# Side-chain swaps in a minibinder against a Psychrobacter Hpt domain-containing protein

The target was an Hpt domain-containing protein from Psychrobacter.

Target sequence: MIMTEHPNNTNTQNDDEIINDEQFDDMRELLEEDFVDLIQVFFTDSHERIVKLRRAQQEKDNANGYELAHALKGASANLGATQLTRLSSQLQEACRERLIGDQAGLVEDVAVALQRVEQEIKQRLGL

Starting binder sequence: SKAEIVLQLLQRAGNIKNRETRAQLIKIISKKLDKMPEEEAAILKIIFNNFVAILRAQDEADDQ

Here is the predicted structure of the unmutated complex.
């Protein structure tokens, strides 16, 4: 008897939206003309954190990985990036459990989720 | 609320170690505070100014 978690219970859930419209629009309405600048800060900072997360994973640096994932979780939540927030939270918890060395796949899942957010935001802003 | 979003953005700025990127976010927050009615912004400006002073002090300590 095979007692395994099924793939369809994992990272392909269709109810994980890339961007929650209500949260995204709340931030956009608050910042008005400065919203584009906030988005640029988000991308610059998030890309830097992905590079550092890959390094932390290779070096088994759970403390740095925890900090990086926590910050990415917060930044993505501000924009309503629900999928990215969930994956960042999973990586943060793995770091808390001192498991970052086993998380190369999850780090790359976070990177892919960030790319999806970038593509979605660029489409909404006509970039 | 506007206050909650501003405080969340300040917290995020504190997590950005790249000084140029952090300064960009601090500038965004400052511009938003300047556009808010004074009665809404007064306490947030105090928090903002103290937060920026703490960041500057931390940067000076790290420059050793």
């Amino acid at each position: 008897m095979i007692m395994t978690e099924h793939p369809n219970n994992t990272n392909t859930q269709n109810d994980d939206e890339i961007i929650n419209d209500e949260q995204f629009d709340d931030m956009r309405e608050l910042l008005e003309e400065d919203f584009v600048d906030l988005i640029q800060v988000f991308f610059t900072d998030s890309h830097e954190r992905i590079v550092k997360l890959r390094r932390a994973q290779q070096e088994k640096d759970n403390a740095n990985g925890y900090e990086l994932a926590h910050a990415l979780k917060g930044a993505s939540a501000n924009l309503g990036a629900t999928q990215l927030t969930r994956l960042s939270s999973q990586l943060q918890e793995a770091c808390r459990e001192r498991l970052i060395g086993d998380q190369a796949g999850l780090v790359e899942d976070v990177a892919v989720a960030l790319q999806r957010v970038e593509q979605e935001i660029k489409q909404r802003l006509g970039l | 609320s506007k206050a909650e979003i501003v405080l969340q953005l300040l917290q995020r700025a504190g997590n950005i170690k790249n000084r140029e990127t952090r300064a960009q976010l601090i500038k965004i927050i400052s511009k938003k505070l300047d556009k808010m009615p004074e009665e809404e912004a007064a306490i947030l400006k105090i928090i903002f100014n103290n937060f920026v002073a703490i960041l500057r002090a931390q940067d000076e300590a790290d420059d050793q």

All structures and changes in binding described here were computed, and none was checked by experiment.

## 1. I28Y

The swap I28Y replaced an isoleucine on the binder's second helix that rested against target D37 and L38. Predicted affinity was far lower than for the parent, the starting design. The mutant could not be placed reliably on the target, perhaps because the aromatic ring needed more room than the site offered.

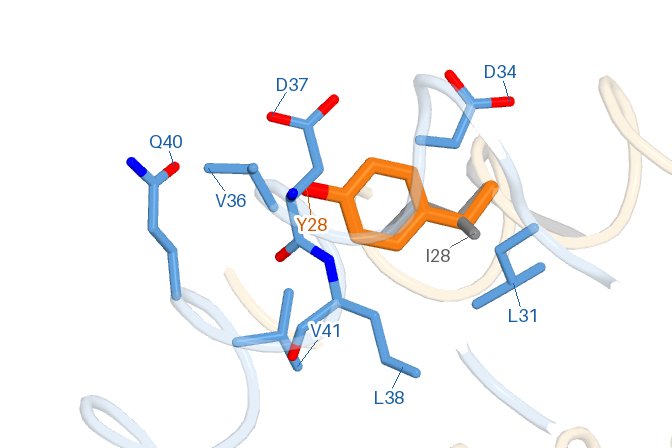
I28Y overlaid on the parent's pose, with the old side chain gray, the new one orange and target residues, including D37 and L38, blue. These views use one predicted model apiece and draw its polar contacts as dashes; the text goes by what most predictions agree on, which may be fewer bonds.

## 2. N18S

N18S shortened a binder loop residue that only grazed target E48. The swap was predicted to impair binding. No dependable bound arrangement emerged, a result that so marginal a contact did not explain.

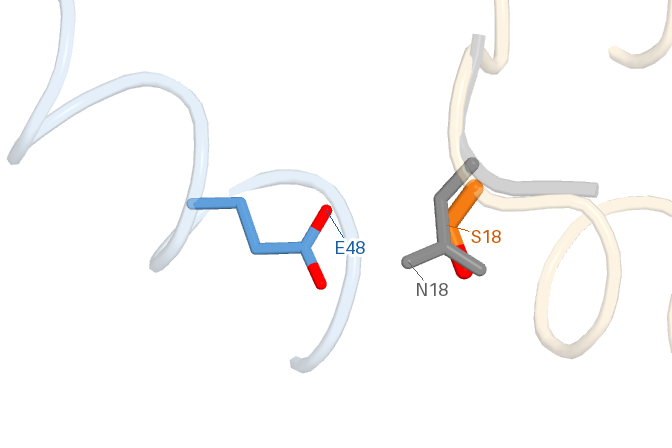
N18S beside target E48.

## 3. L9V and K35Y

L9V trimmed a first-helix leucine lying against target M27 and L38, while K35Y replaced a second-helix lysine salt-bridged to target E33 and D34. The modelled interface deteriorated sharply, and the binder's position became uncertain. Valine has less reach than leucine and tyrosine lacks lysine's charge, so either swap could have been responsible.

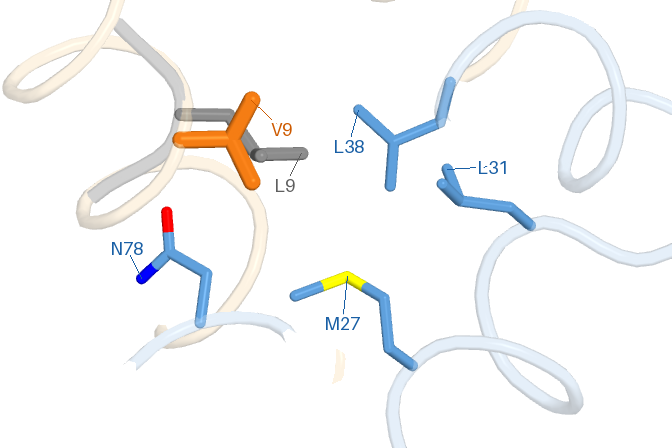
L9V overlaid on the parent's pose, among target M27, L31, L38 and N78.

## 4. I16L

In the binder's loop, I16L exchanged the residue touching target D45 for its isomer. The modelled interaction got much weaker, with no convincing complex. Since size and hydrophobicity were nearly unchanged, isoleucine's branch near the backbone probably mattered for fit or loop shape.

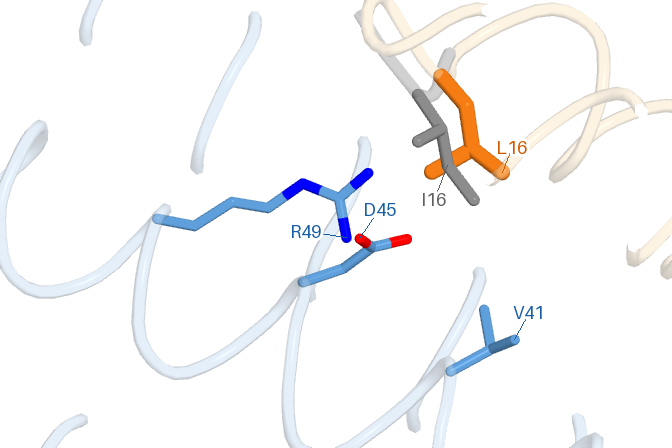
I16L with target V41, D45 and R49.

## 5. Q8G and N15E

This mutant carried Q8G and N15E on the first helix, where Q8 had brushed target N78 and the backbone of N15 had hydrogen-bonded to target R49. Predicted affinity was much higher, and the mutant became the parent.

G8 stayed marginal, while E15 kept the backbone bond and added packing against target A71. Binder L9 gained contact with target L31, and binder R12 with target G74, although binder K17 lost its salt bridge to target E67. Removing the glutamine side chain may have let the helix settle closer, and glutamate may have suited the positive R49, but neither swap was tested alone.

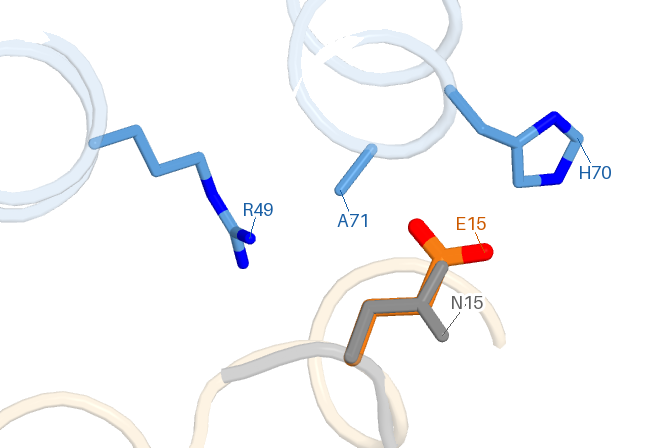
N15E with target R49, H70 and A71.

## 6. E15V and Q24L

E15V altered the binder residue contacting target R49 and A71, and Q24L a second-helix residue at the fringe of target V41. Together they were predicted to impair binding severely. No trustworthy complex remained to inspect; valine's poor fit to helical backbones was one possible cause.

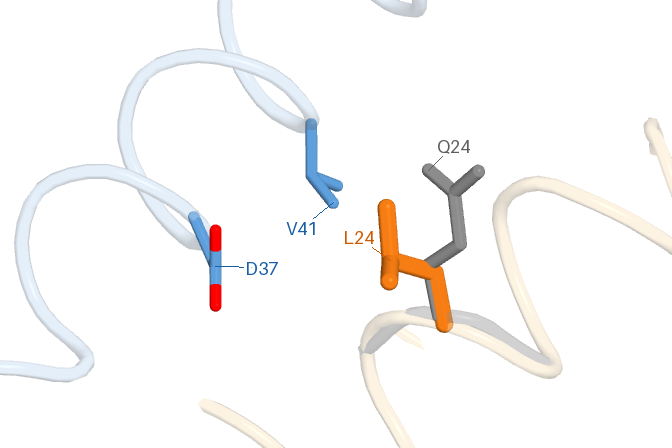
Q24L overlaid on the parent's pose, near target D37 and V41.

## 7. E15S and I28E

E15S shortened the binder residue beside target R49 and A71, while I28E replaced the isoleucine packed against target L31, D37 and L38. The modelled interface deteriorated greatly, leaving the binding mode unresolved. A carboxylate would plausibly be unwelcome among leucines and an aspartate, though the serine may also have contributed.

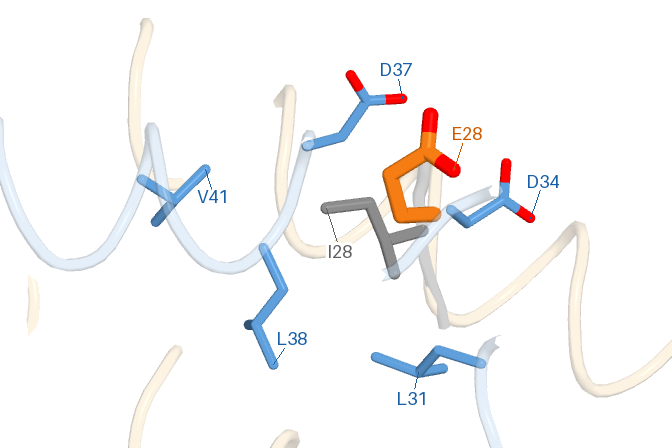
I28E overlaid on the parent's pose, near target L31, D34, D37 and L38.

## 8. I5M

On the binder's first helix, I5M replaced a residue lying across target D26, M27 and L30. The modelled interaction got stronger, and this mutant became the parent, retaining G8 and E15. Methionine touched the same residues, so the gain may have come from a side chain without isoleucine's β-branch fitting that surface more comfortably.

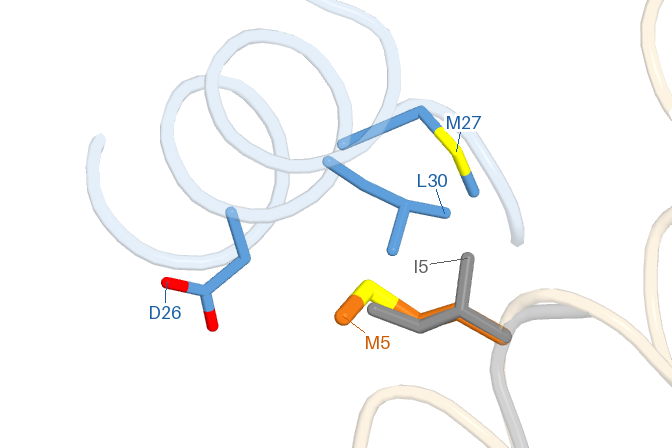
I5M against target D26, M27 and L30.

## 9. L25I and K31H

L25I and K31H both lay on the second helix, where L25 skimmed target L38 and V41 and K31 formed a salt bridge with target D34. Predicted affinity fell steeply, and the mutant had no well-defined placement. Histidine, short and mostly neutral, probably could not sustain the bridge, but its effect was not separated from that of L25I.

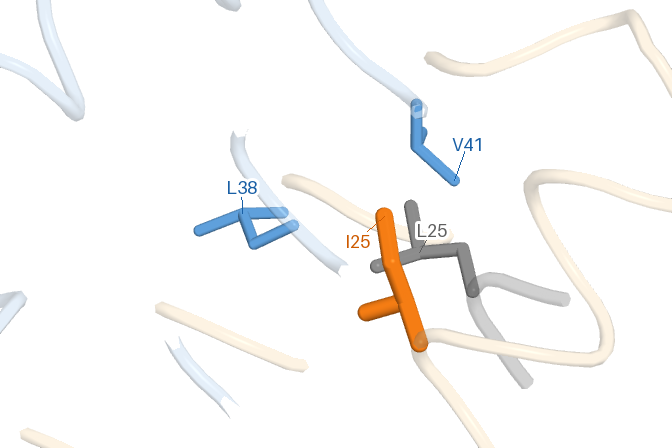
L25I near target L38 and V41.

## 10. N18V

N18V put a nonpolar residue at the loop position grazing target E48. Predicted affinity was essentially unchanged, and the parent was kept. Valine remained peripheral, and binder K17 regained its bridge to target E67 without evident benefit. Asparagine thus appeared dispensable, leaving the result with serine in the earlier parent unexplained.

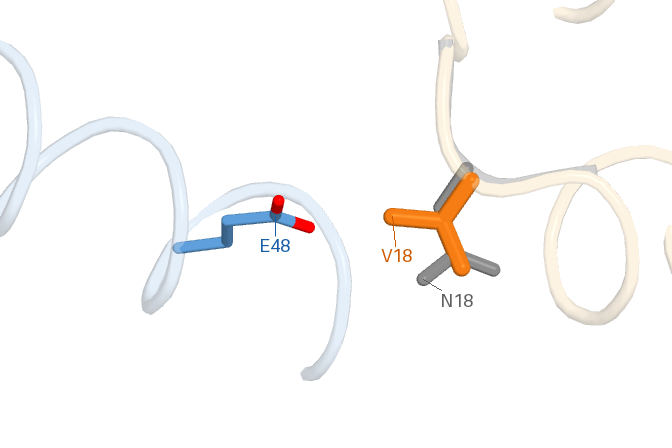
N18V beside target E48.

## 11. M5L

M5L replaced the binder methionine covering target D26, M27 and L30. The modelled interaction held steady, and M5 stayed. Leucine reached the same partners, suggesting that sulfur was unnecessary and that either hydrophobic residue without a β-branch could serve.

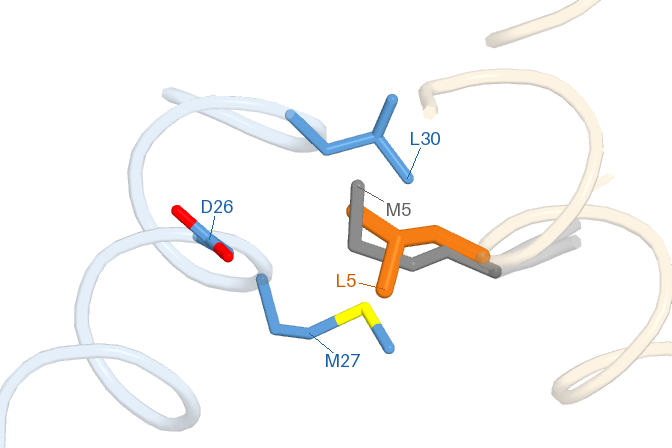
M5L against target D26, M27 and L30.

## 12. L9Y and T21Y

L9Y enlarged the binder residue nestled among target M27, L31 and L38, and T21Y a second-helix residue lightly touching target V41, T44 and D45. The modelled interaction became far weaker. No reliable complex formed in the prediction, possibly because one or both rings crowded the target's helices.

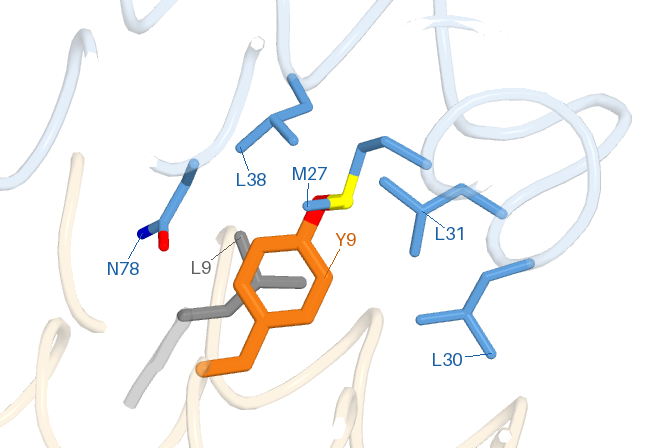
L9Y among target M27, L30, L31, L38 and N78.

## 13. K31R and K35R

K31R and K35R exchanged the binder lysines paired with target D34 and, for K35, also E33. The modelled interface neither improved nor deteriorated appreciably, so the lysines stayed. R31 bridged target D34 and D37, while R35 kept D34, lost E33 and hydrogen-bonded to the backbone of target L31. Positive charge near this acidic patch seemed more important than the exact pairing.

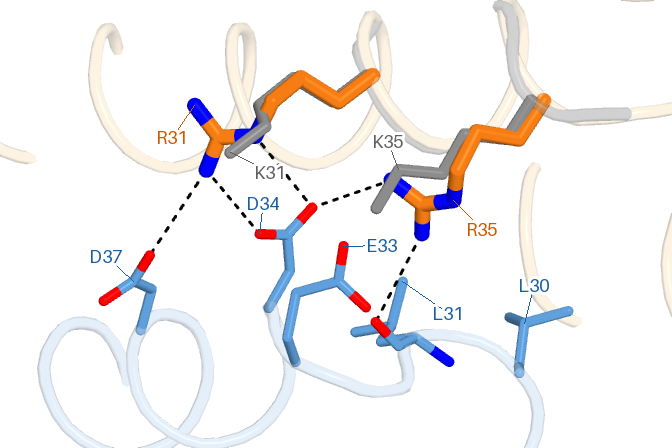
K31R and K35R with target L31, E33, D34 and D37.

## 14. R12K

R12K replaced the first-helix arginine resting on target A75. The swap was predicted to impair binding greatly. Lysine still touched A75 and gained a salt bridge to target D45, but its charge also lay close to target R49. That repulsion, or the loss of arginine's broad, flat guanidinium group, may have outweighed the new bridge.

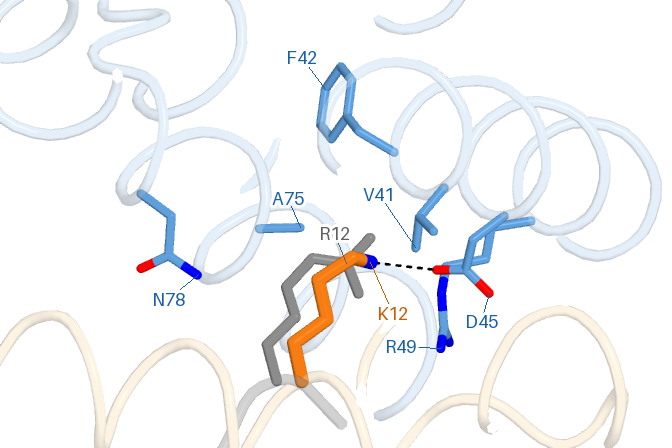
R12K with target D45, R49 and A75.

## 15. K31R and K32A

K31R changed the binder's partner for target D34, and K32A truncated its neighbour, which lay against target L30 and L31 and hydrogen-bonded to the L30 backbone. Predicted affinity stayed about level, and neither swap was kept.

R31 bridged and packed against D34, whereas A32 scarcely reached L31. Binder Q24 gained contact with target V41, and binder K35 bonded to the backbone of target L31. Either K32 contributed little or these additions compensated.

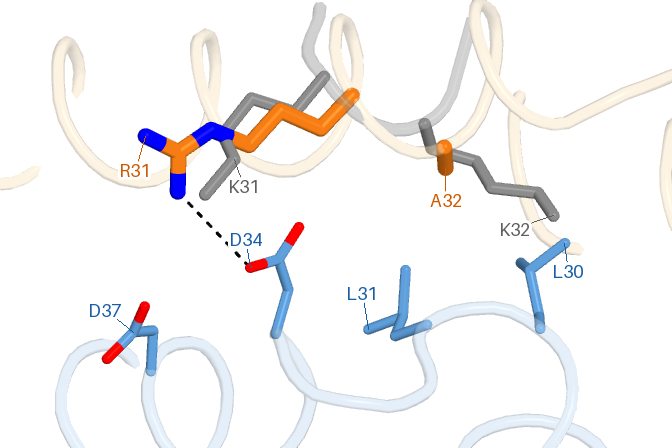
K31R and K32A with target L30, L31, D34 and D37.

## 16. L9F and K35I

L9F replaced the binder leucine contacting target M27, L31 and L38, and K35I the lysine bridging target E33 and D34. Predicted affinity was much lower.

F9 kept leucine's partners and also reached target L30 and N78, but I35 made no lasting contact. The second helix's contacts shifted too: binder T21 met target V41, binder K32 engaged target D34 and the L31 backbone, and binder I28 lost target L31. The missing salt bridges, a ring wedged into the interface, or both could have caused the decline.

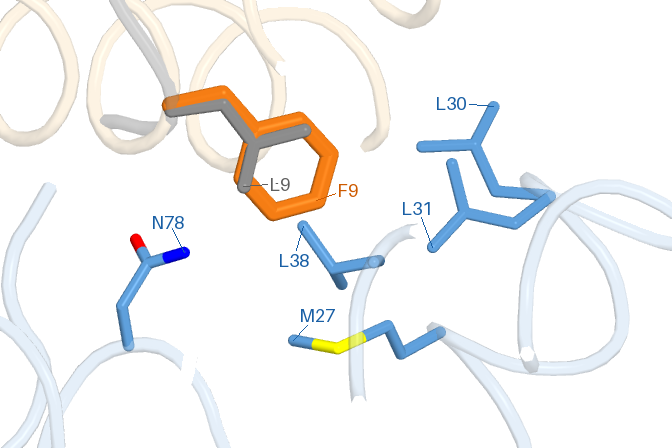
L9F among target M27, L30, L31, L38 and N78.

## 17. G8Q and L9Y

G8Q restored glutamine at the binder position brushing target N78, and L9Y replaced the leucine against target M27, L31 and L38. The modelled interface deteriorated severely, with no credible bound arrangement. Tyrosine at position 9 had now accompanied a large loss twice, suggesting crowding, although giving up G8 may also have been costly.

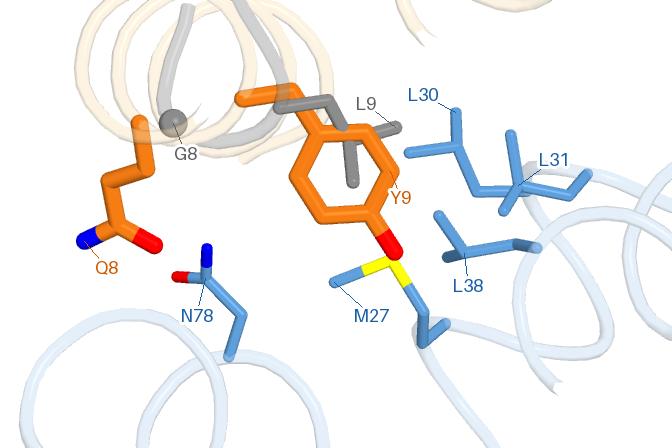
G8Q and L9Y with target M27, L30, L31, L38 and N78.

## 18. L25Q

L25Q introduced a polar residue where the second helix skimmed target L38 and V41. The modelled interaction was about as strong as before, and the parent stood. Glutamine packed more fully against both residues, but the cost of shielding its amide from water may have cancelled any gain.

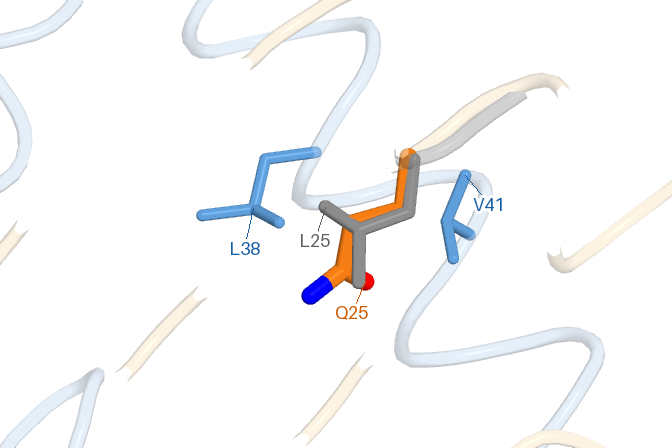
L25Q near target L38 and V41.

## 19. V6M and E15R

V6M lengthened a first-helix residue at the edge of target L30, and E15R reversed the charge of the residue contacting target R49 and A71. The pair was predicted to impair binding and was not kept.

M6 settled against L30. R15 retained the earlier contacts, bridged to target E67, and both packed against and hydrogen-bonded to target H70. These added contacts did not explain the loss, though a positive charge near target R49 may have been unfavorable.

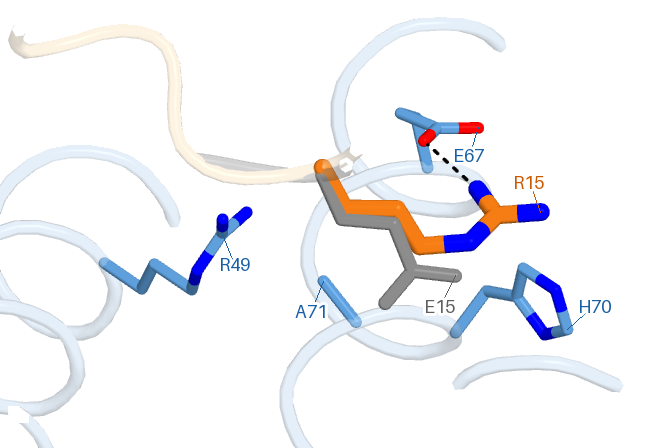
E15R with target R49, E67, H70 and A71.

## The resulting design and the target's preferences

The best design was mutant 8, carrying I5M, Q8G and N15E, with a confidently modelled interface and far higher predicted affinity than the start.

Final binder sequence: SKAEMVLGLLQRAGEIKNRETRAQLIKIISKKLDKMPEEEAAILKIIFNNFVAILRAQDEADDQ

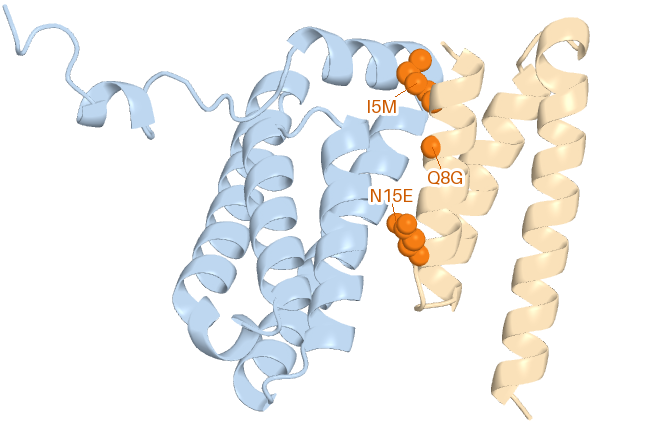
The whole final complex, with the target pale blue, the binder pale orange and side chains that differ from the start as orange spheres.

The predictions favored moderately sized nonpolar side chains over the target's M27, L30, L31 and L38: methionine or leucine at binder position 5, leucine at 9 and isoleucine at 28. Toward target A75 and D45 they favored binder R12 and I16, where even conservative swaps were costly. Binder G8 and E15 were favored as a pair. Facing target E33 and D34, either lysine or arginine served at binder positions 31 and 35, while positions 18, 25 and 32 tolerated some variation.

The predictions argued against tyrosine at binder position 28 and serine at 18. On the less direct evidence of double mutants, they also disfavored glutamate at 28, smaller or aromatic residues at 9, replacing E15, and removing the charge at 31 or 35. Additional contacts alone were a poor guide to predicted affinity, which appeared to depend more on matching shape and charge.